Side-chain swaps in an antibody Fv against a crystallin domain protein

The target was the beta/gamma crystallin 'Greek key' domain-containing protein from Clupeocephala.

Target sequence: MNTKMGRIIFYEDNNFQGCSYETSSDCAELTSYLSHCNSCRVESGCFMVYECPNYMGHQTLARRGEYPDNQHLMGMSMSDCIRSCRMIPTHKGQFRDEDV

Starting Fv, numbered sequentially along each chain: VH: EVQLQQSGPELVQPGASVKISCKTSGYTFTLSFMHWVKQSHGKSLEWIGGINAFFGDASYKQSFKDKATLTVDKSSSTAYMELNSLTSEDSAVYYCATSLFDYWGQGTLVTVSA VL: DILLTQSPAILSVSPGERVSFSCRASQSVRDILHWFQQRINGSPRLLIEYISKLKSGIPSRFSGSGSGTDFTLTINSVESEDIADYYCQQMDGPPVTFGSGTKLEIK

Backbone model:
């Protein structure tokens, strides 16, 4: 087995404040765990994040890193737009450039 | 600017299949999702399903699960929908649309002759 | 499936009048409700996303409101170019569904 699990932490408020929810798998409905989501950290792997539940709406690739607000992640200011995510399967936790 | 160009109108016999294309430009197709929508004459819009161009998987409204097959060709930035076993009830305009439904193709008229 | 019922099926108003389009959902769709315009022989055009967020390039005479299961699209002063069919749509739960539509006619 050569696939590393991704790890992402979602936070209610900007700058990693408020309640948080951590996952290493797909989540169809982040509002089951957080009332809103305004920042996140991708600790390992990569995730696709979505404006709507059930992997709908605008999707944005989240590479390893820190995203203190929606502008850093989605390229526009939005108050509570992340509602679902999908883990991107990667070889040994690495995202391949050819996948883009 | 974002553009979705669909293939032209189809006149087909009952029982045949048709494959509609939706060629895209002006955005990153491989990081996108494509919806397909049916509109019968004089009726509302009906979601058929959609396909994630990054992951390659498709989802379907239950009533279209055995009717439609969605695929993508990443190298040409083109999405496809194949409709099989056509009947007169499949006569409609079919649209492709981007993940937020903010850009739509021009529509493809499919007419299934009696 | 989440049913979206629009009423009335046809609205007939004079130029310059205010008009409101009703959309009722069979269950809560939270704020994930959008409005579309479709002119004759045209593709649908997104007007409003997330109940009330007006898309870039859409005239300010359009507005949206509502919550839960009851939603309204309003045109504050109708113009002749607004002759079209109007649809609401939800993306809160699969499958994506559209409303039955309301046709706007100008007297």
């Amino acid at each position: 087995m050569n696939t590393k699990m991704g790890r992402i932490i979602f936070y209610e408020d900007n700058n990693f404040q408020g309640c948080s929810y951590e996952t290493s798998s797909d989540c169809a409905e982040l509002t089951s765990y957080l009332s809103h989501c305004n920042s996140c950290r991708v600790e390992s792997g990569c995730f696709m994040v979505y404006e709507c539940p059930n992997y709908m709406g605008h999707q944005t690739l989240a590479r390893r890193g820190e995203y203190p607000d929606n502008q850093h992640l989605m390229g526009m200011s939005m108050s509570d737009c992340i509602r679902s995510c999908r883990m991107i399967p990667t070889h040994k936790g690495q995202f391949r450039d050819e996948d883009v | 600017e974002v553009q979705l160009q669909q293939s032209g109108p189809e006149l087909v016999q009952p029982g045949a299949s048709v494959k509609i294309s939706c060629k895209t430009s002006g955005y990153t197709f491989t990081l996108s999702f494509m919806h397909w929508v049916k509109q019968s004459h004089g009726k509302s819009l009906e979601w058929i399903g959609g396909i994630n161009a990054f992951f390659g998987d498709a989802s379907y409204k239950q009533s279209f699960k055995d009717k439609a097959t969605l695929t993508v060709d990443k190298s040409s930035s083109t999405a496809y929908m194949e409709l099989n076993s056509l009947t007169s009830e499949d006569s409609a305009v079919y649209y492709c649309a981007t993940s937020l439904f903010d850009y739509w193709g021009q529509g493809t008229l499919v007419t299934v002759s009696a | 499936d989440i049913l979206l019922t629009q009423s009335p099926a046809i609205l007939s108003v004079s130029p310059g009048e205010r008009v409101s389009f009703s959309c009722r959902a069979s269950q809560s769709v939270r704020d994930i409700l959008h409005w579309f315009q479709q002119r004759i022989n045209g593709s649908p055009r997104l007007l409003i996303e997330y109940i009330s967020k007006l898309k870039s390039g859409i005239p300010s005479r359009f507005s949206g409101s509502g919550s839960g299961t009851d939603f309204t699209l309003t045109i504050n002063s109708v113009e002749s170019e607004d002759i079209a069919d109007y649809y609401c749509q939800q993306m809160d739960g699969p499958p994506v569904t559209f409303g039955s539509g309301t046709k706007l006619e100008i007297k």

All structures and binding changes here were computed, not measured in the lab.

1. With heavy-chain leucine 31 to arginine, in CDR-H1, the modelled variant bound less favorably than the starting design. Leucine had rested against target Val100 and made a backbone hydrogen bond to target Gln59. Arginine kept neither contact and only grazed Gln59 and Thr60, suggesting that a long, charged side chain fitted poorly here.

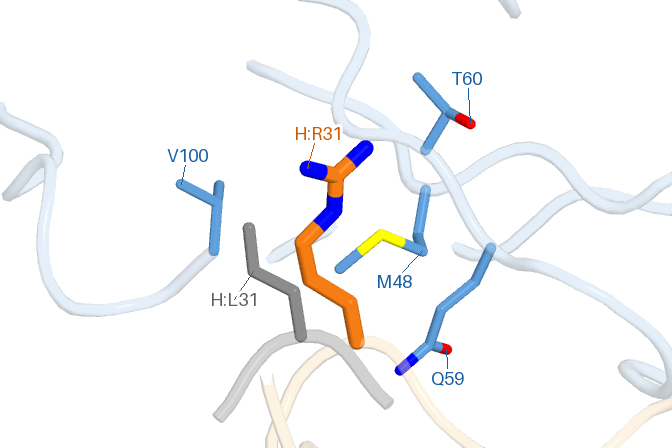
Heavy-chain leucine 31 (gray) to arginine (orange), with target Met48, Gln59, Thr60 and Val100 in blue. These views use one predicted model apiece and draw its polar contacts as dashes; the discussion ignores those that don't recur across predictions.

2. On swapping heavy-chain aspartate 57 to glycine, in CDR-H2, predicted binding went down sharply. Aspartate had formed a salt bridge with target Arg86, and the variant could not be placed reliably on the target. Losing that charge pair was the likely cause.

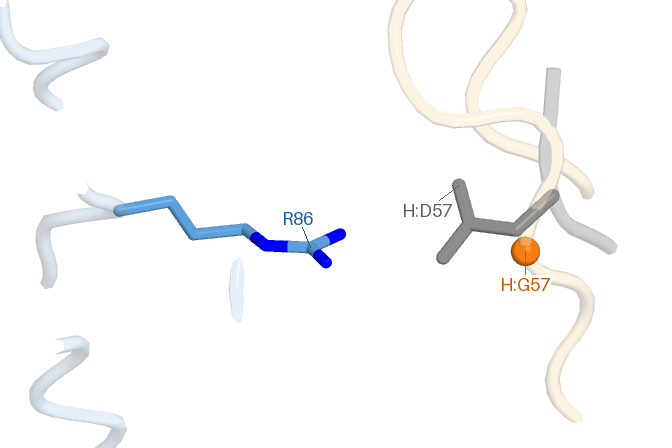
Heavy-chain aspartate 57 to glycine, with target Arg86.

3. The light-chain arginine 30 to glycine swap, in CDR-L1, was about neutral for predicted affinity and was not kept. Glycine gave up a salt bridge to target Glu29 and made no lasting contact of its own, so this charge pair appeared dispensable.

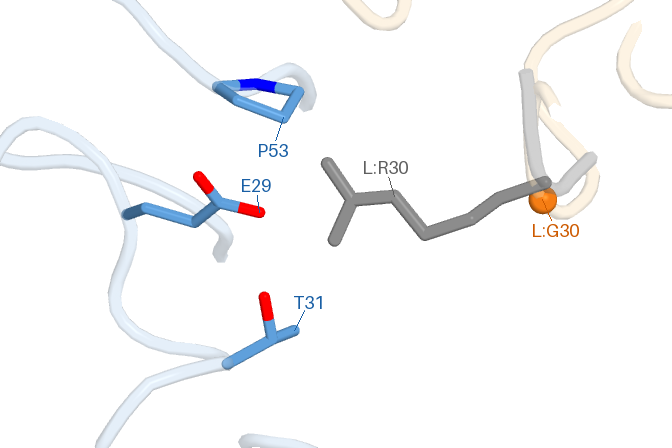
Light-chain arginine 30 to glycine, with target Glu29, Thr31 and Pro53.

4. In the modelled complex, heavy-chain leucine 31 to isoleucine bound about as favorably as the running best, so leucine stayed. Isoleucine lost the packing against target Val100 but preserved the backbone hydrogen bond to target Gln59. That bond, which arginine had lost, probably mattered more.

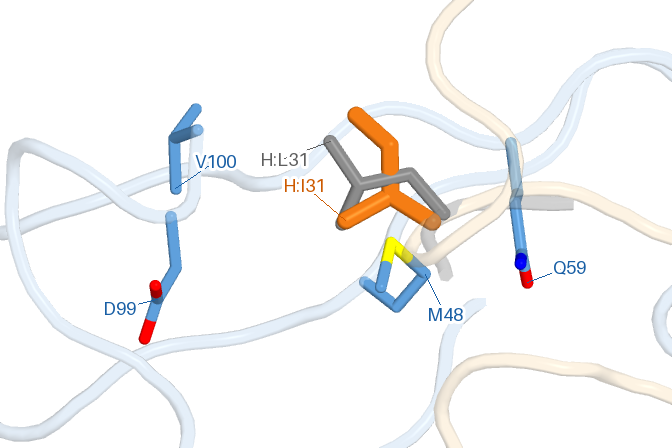
Heavy-chain leucine 31 to isoleucine, with target Met48, Gln59, Asp99 and Val100.

5. With heavy-chain serine 32 to alanine (CDR-H1) plus heavy-chain aspartate 57 to asparagine, predicted binding fell steeply. Ser32 had made a backbone hydrogen bond to target Gln59 and Asp57 had paired with target Arg86, but now no dependable binding arrangement emerged. Asparagine has roughly aspartate's shape without its charge, which again pointed to the salt bridge, although neither swap was isolated.

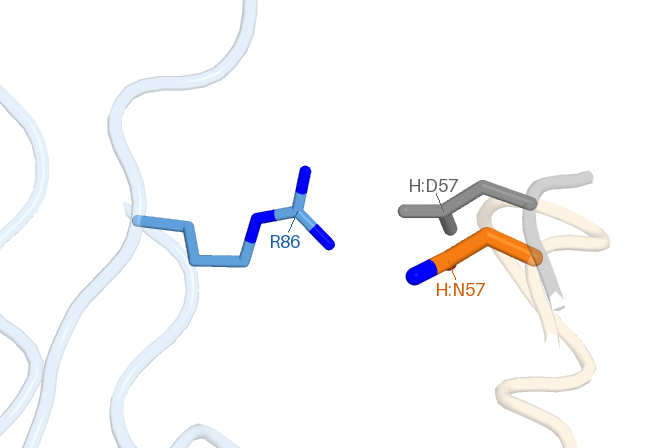
Heavy-chain aspartate 57 to asparagine, with target Arg86.

6. The light-chain isoleucine 32 to leucine swap, in CDR-L1, enhanced predicted affinity and gave a new running best. Leucine still lay against target Cys52 and Pro53 and also reached Arg83, perhaps because it branches farther from the backbone. Elsewhere, heavy-chain Ser99 and Asp102 picked up target His58, and light-chain Met91 met target Cys52, while heavy-chain packing against target Gly57 and Asp99 disappeared.

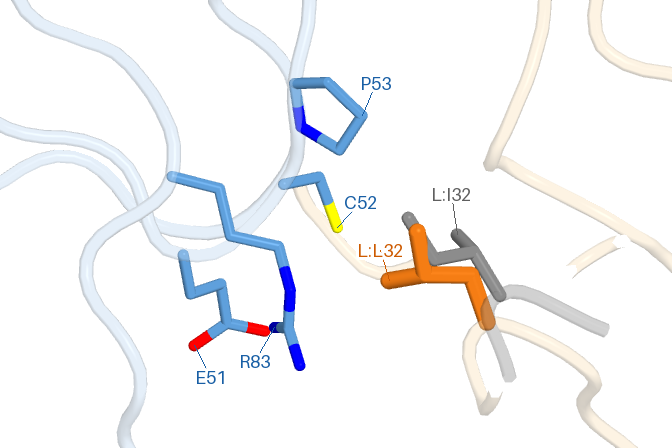
Light-chain isoleucine 32 to leucine, with target Glu51, Cys52, Pro53 and Arg83.

7. The variant with heavy-chain serine 99 to asparagine, in CDR-H3, was computed to bind more favorably than the running best and replaced it. Both residues sat against target His58, while heavy-chain Leu100 lost its contact with that histidine. The larger amide may have fitted the ring better, but the contacts did not explain the gain.

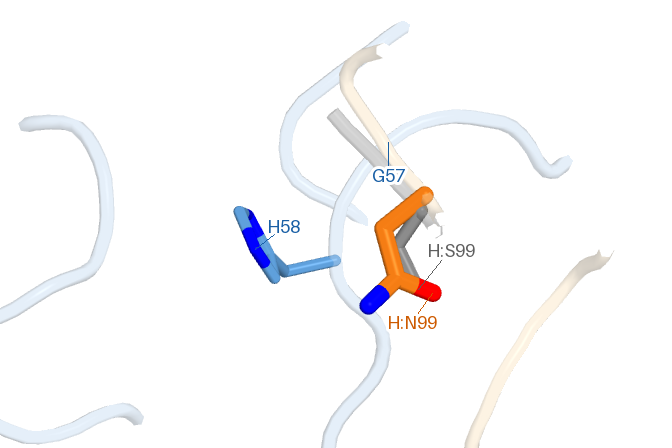
Heavy-chain serine 99 to asparagine, with target Gly57 and His58.

8. When heavy-chain asparagine 52 to methionine (CDR-H2) was combined with light-chain proline 94 to glutamine (CDR-L3), predicted binding went down. Asparagine had hydrogen-bonded to target Tyr50 and Gln59, which methionine merely brushed, and heavy-chain Phe54 and Phe55 came away from target Met48. Glutamine retained proline's contact with target Asn54. Position 52 therefore looked the likelier cause, though the pairing left that open.

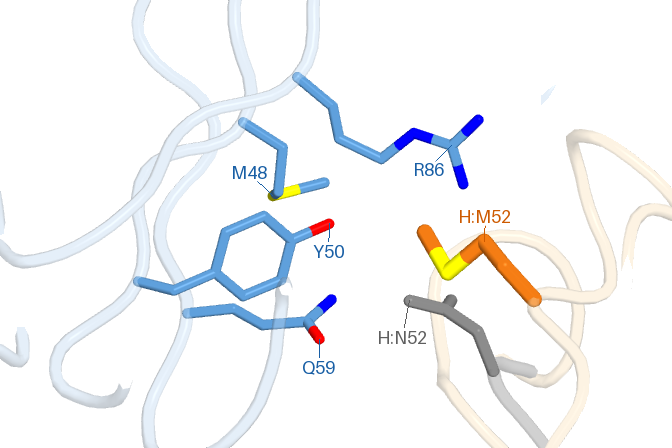
Heavy-chain asparagine 52 to methionine, with target Met48, Tyr50, Gln59 and Arg86.

9. The heavy-chain asparagine 52 to aspartate swap greatly reduced predicted affinity. The hydrogen bonds to target Tyr50 and Gln59 vanished, the Fv shifted, and heavy-chain Asn99 and Asp102 let go of target His58. Aspartate is similar in size but charged and lacks the amide's hydrogen-bond donor. Together with the methionine result, this suggested a need for a neutral, polar group.

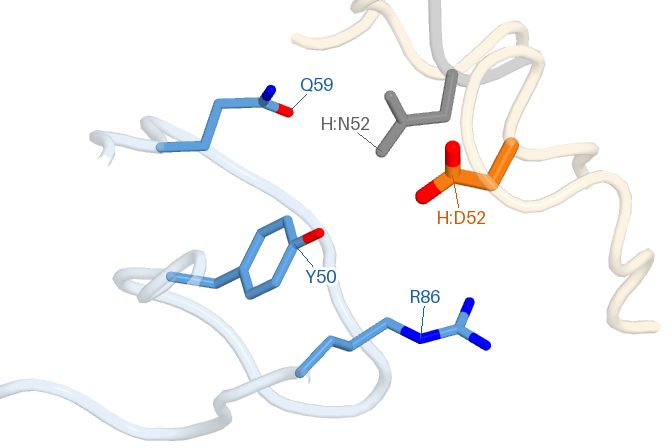
Heavy-chain asparagine 52 to aspartate, with target Tyr50, Gln59 and Arg86.

10. As modelled, light-chain arginine 30 to lysine bound about as favorably as the running best and was not carried forward. Lysine maintained the salt bridge to target Glu29 but dropped the hydrogen bond that arginine by then made to target Thr31. As with glycine, the position seemed tolerant.

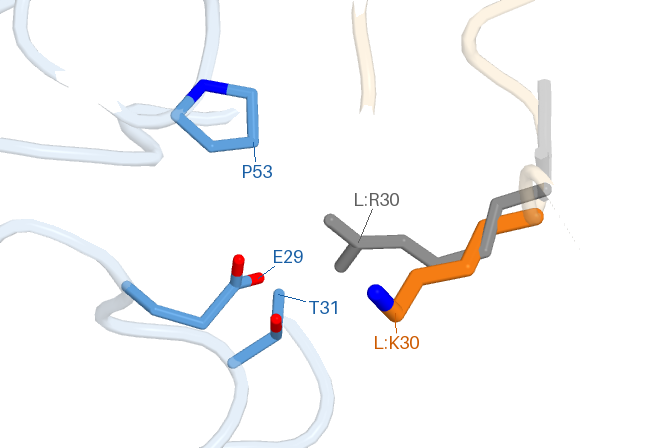
Light-chain arginine 30 to lysine, with target Glu29, Thr31 and Pro53.

11. With heavy-chain serine 32 to proline plus heavy-chain aspartate 102 to serine (CDR-H3), computed binding dropped. Ser32 had by then only skimmed target Gln59, whereas Asp102 had hydrogen-bonded to target His58. Neither replacement held a stable contact. Serine may have been too short to reach the histidine, or proline may have strained CDR-H1.

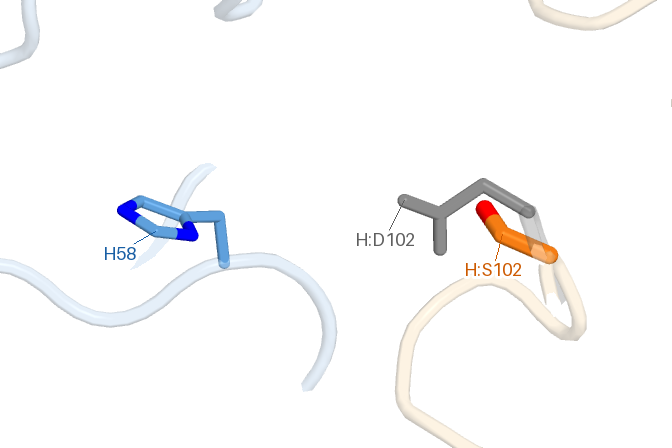
Heavy-chain aspartate 102 to serine, with target His58.

12. Together, heavy-chain threonine 28 to asparagine (CDR-H1) and light-chain proline 94 to leucine enhanced predicted affinity, and both entered the running best. Asparagine lightly touched target Val100, where threonine had made no consistent contact, and leucine lay against target Asn54 as proline had. Among other changes, target Met56 gained heavy-chain Phe33 as a partner and lost light-chain Val96. These contacts gave no clear explanation, and neither swap could take sole credit.

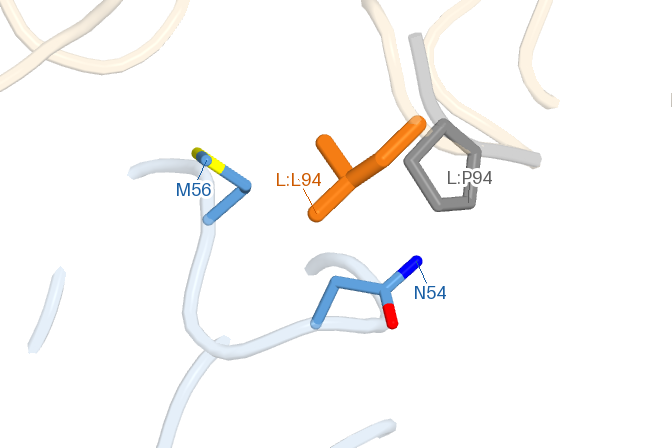
Light-chain proline 94 to leucine, with target Asn54 and Met56.

13. The variant pairing heavy-chain serine 32 to alanine with heavy-chain aspartate 102 to tryptophan was predicted to bind less favorably than the running best. Alanine made a backbone hydrogen bond to target Gln59, which serine had only grazed, while tryptophan replaced the hydrogen bond to target His58 with packing. Both variants at position 102 lost that bond and fared worse, hinting that it mattered, but both also altered position 32.

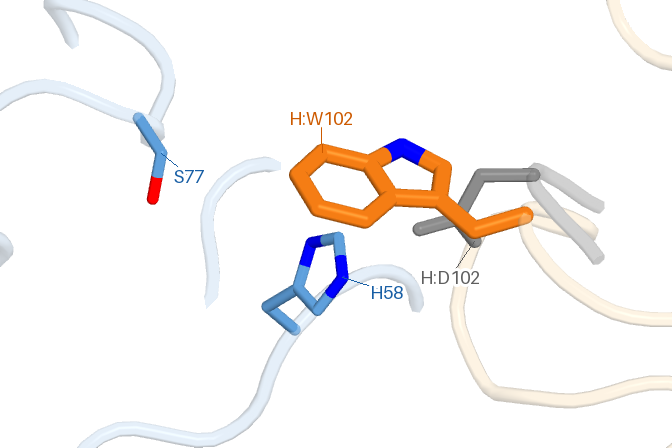
Heavy-chain aspartate 102 to tryptophan, with target His58 and Ser77.

14. On swapping heavy-chain phenylalanine 33 to valine, in CDR-H1, predicted binding more or less stayed put, and phenylalanine remained. The smaller valine lost the packing against target Met56 and just brushed Tyr55 and Gly57. Heavy-chain His35 came into contact with that methionine, possibly compensating.

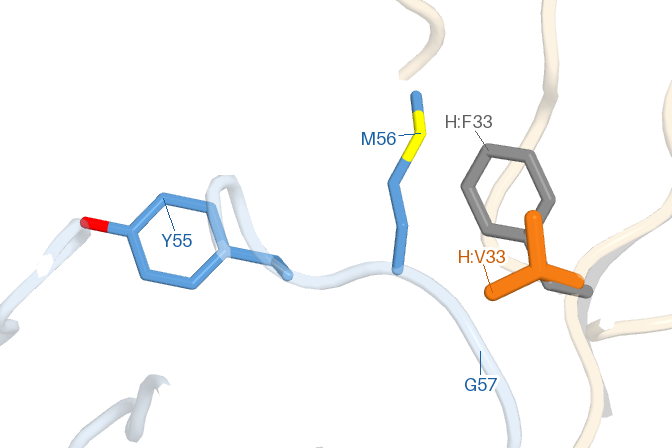
Heavy-chain phenylalanine 33 to valine, with target Tyr55, Met56 and Gly57.

15. The light-chain tyrosine 50 to leucine swap, in CDR-L2, reduced predicted affinity and was dropped. Leucine still touched target Ser79 but had no hydroxyl to hydrogen-bond with target Glu51, and heavy-chain Leu100 also lost contact with that glutamate. Nonpolar packing apparently could not replace the polar interaction.

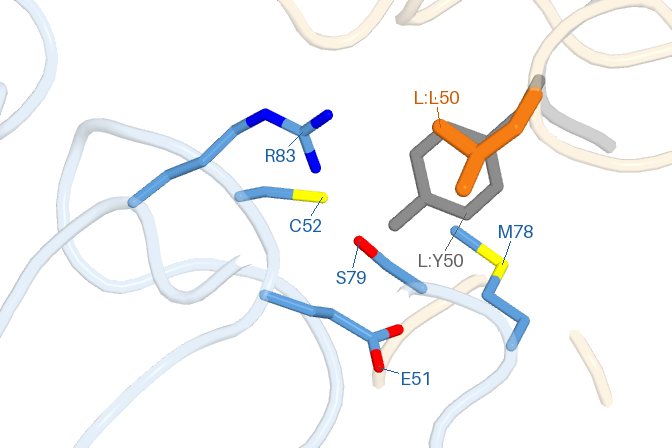
Light-chain tyrosine 50 to leucine, with target Glu51, Cys52, Met78, Ser79 and Arg83.

The overall best was variant 12, carrying heavy-chain threonine 28 to asparagine and serine 99 to asparagine, with light-chain isoleucine 32 to leucine and proline 94 to leucine. It was predicted to bind far better than the start, through a confidently modelled interface.

Final sequence: VH: EVQLQQSGPELVQPGASVKISCKTSGYNFTLSFMHWVKQSHGKSLEWIGGINAFFGDASYKQSFKDKATLTVDKSSSTAYMELNSLTSEDSAVYYCATNLFDYWGQGTLVTVSA VL: DILLTQSPAILSVSPGERVSFSCRASQSVRDLLHWFQQRINGSPRLLIEYISKLKSGIPSRFSGSGSGTDFTLTINSVESEDIADYYCQQMDGLPVTFGSGTKLEIK

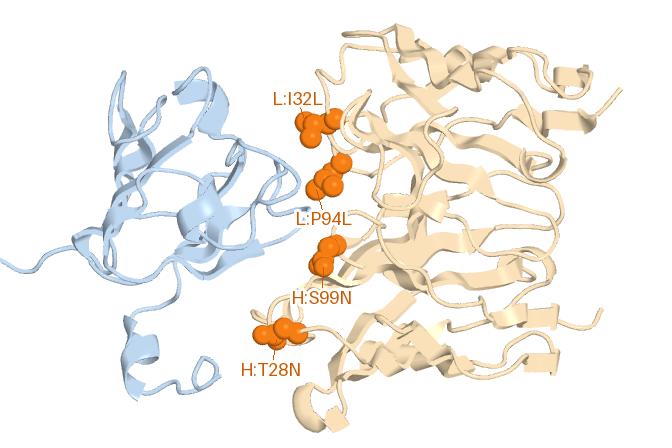
The final complex, with the target pale blue, the Fv pale orange and side chains differing from the start as orange spheres.

Above all, the predictions favored precise polar pairing in CDR-H2: a carboxylate at heavy-chain 57 for target Arg86, and a neutral amide at heavy-chain 52 for target Tyr50 and Gln59. They also favored light-chain Tyr50 opposite target Glu51, an aliphatic residue at heavy-chain 31, and leucine over isoleucine at light-chain 32. Target His58 was best served by heavy-chain Asn99 and, less certainly, Asp102. Heavy-chain Asn28 and light-chain Leu94 were supported only as a pair.

Heavy-chain Phe54 and Phe55 covered target Met48 and Ile88, and light-chain Asp31 paired with target Arg83, but these positions were never varied. Light-chain 30 and heavy-chain 33 tolerated the swaps tried, so a visible contact was not always a necessary one. The changes to avoid, by these predictions, were removing the charge at heavy-chain 57, introducing aspartate at heavy-chain 52 or arginine at heavy-chain 31, and giving up the hydrogen bond from light-chain 50.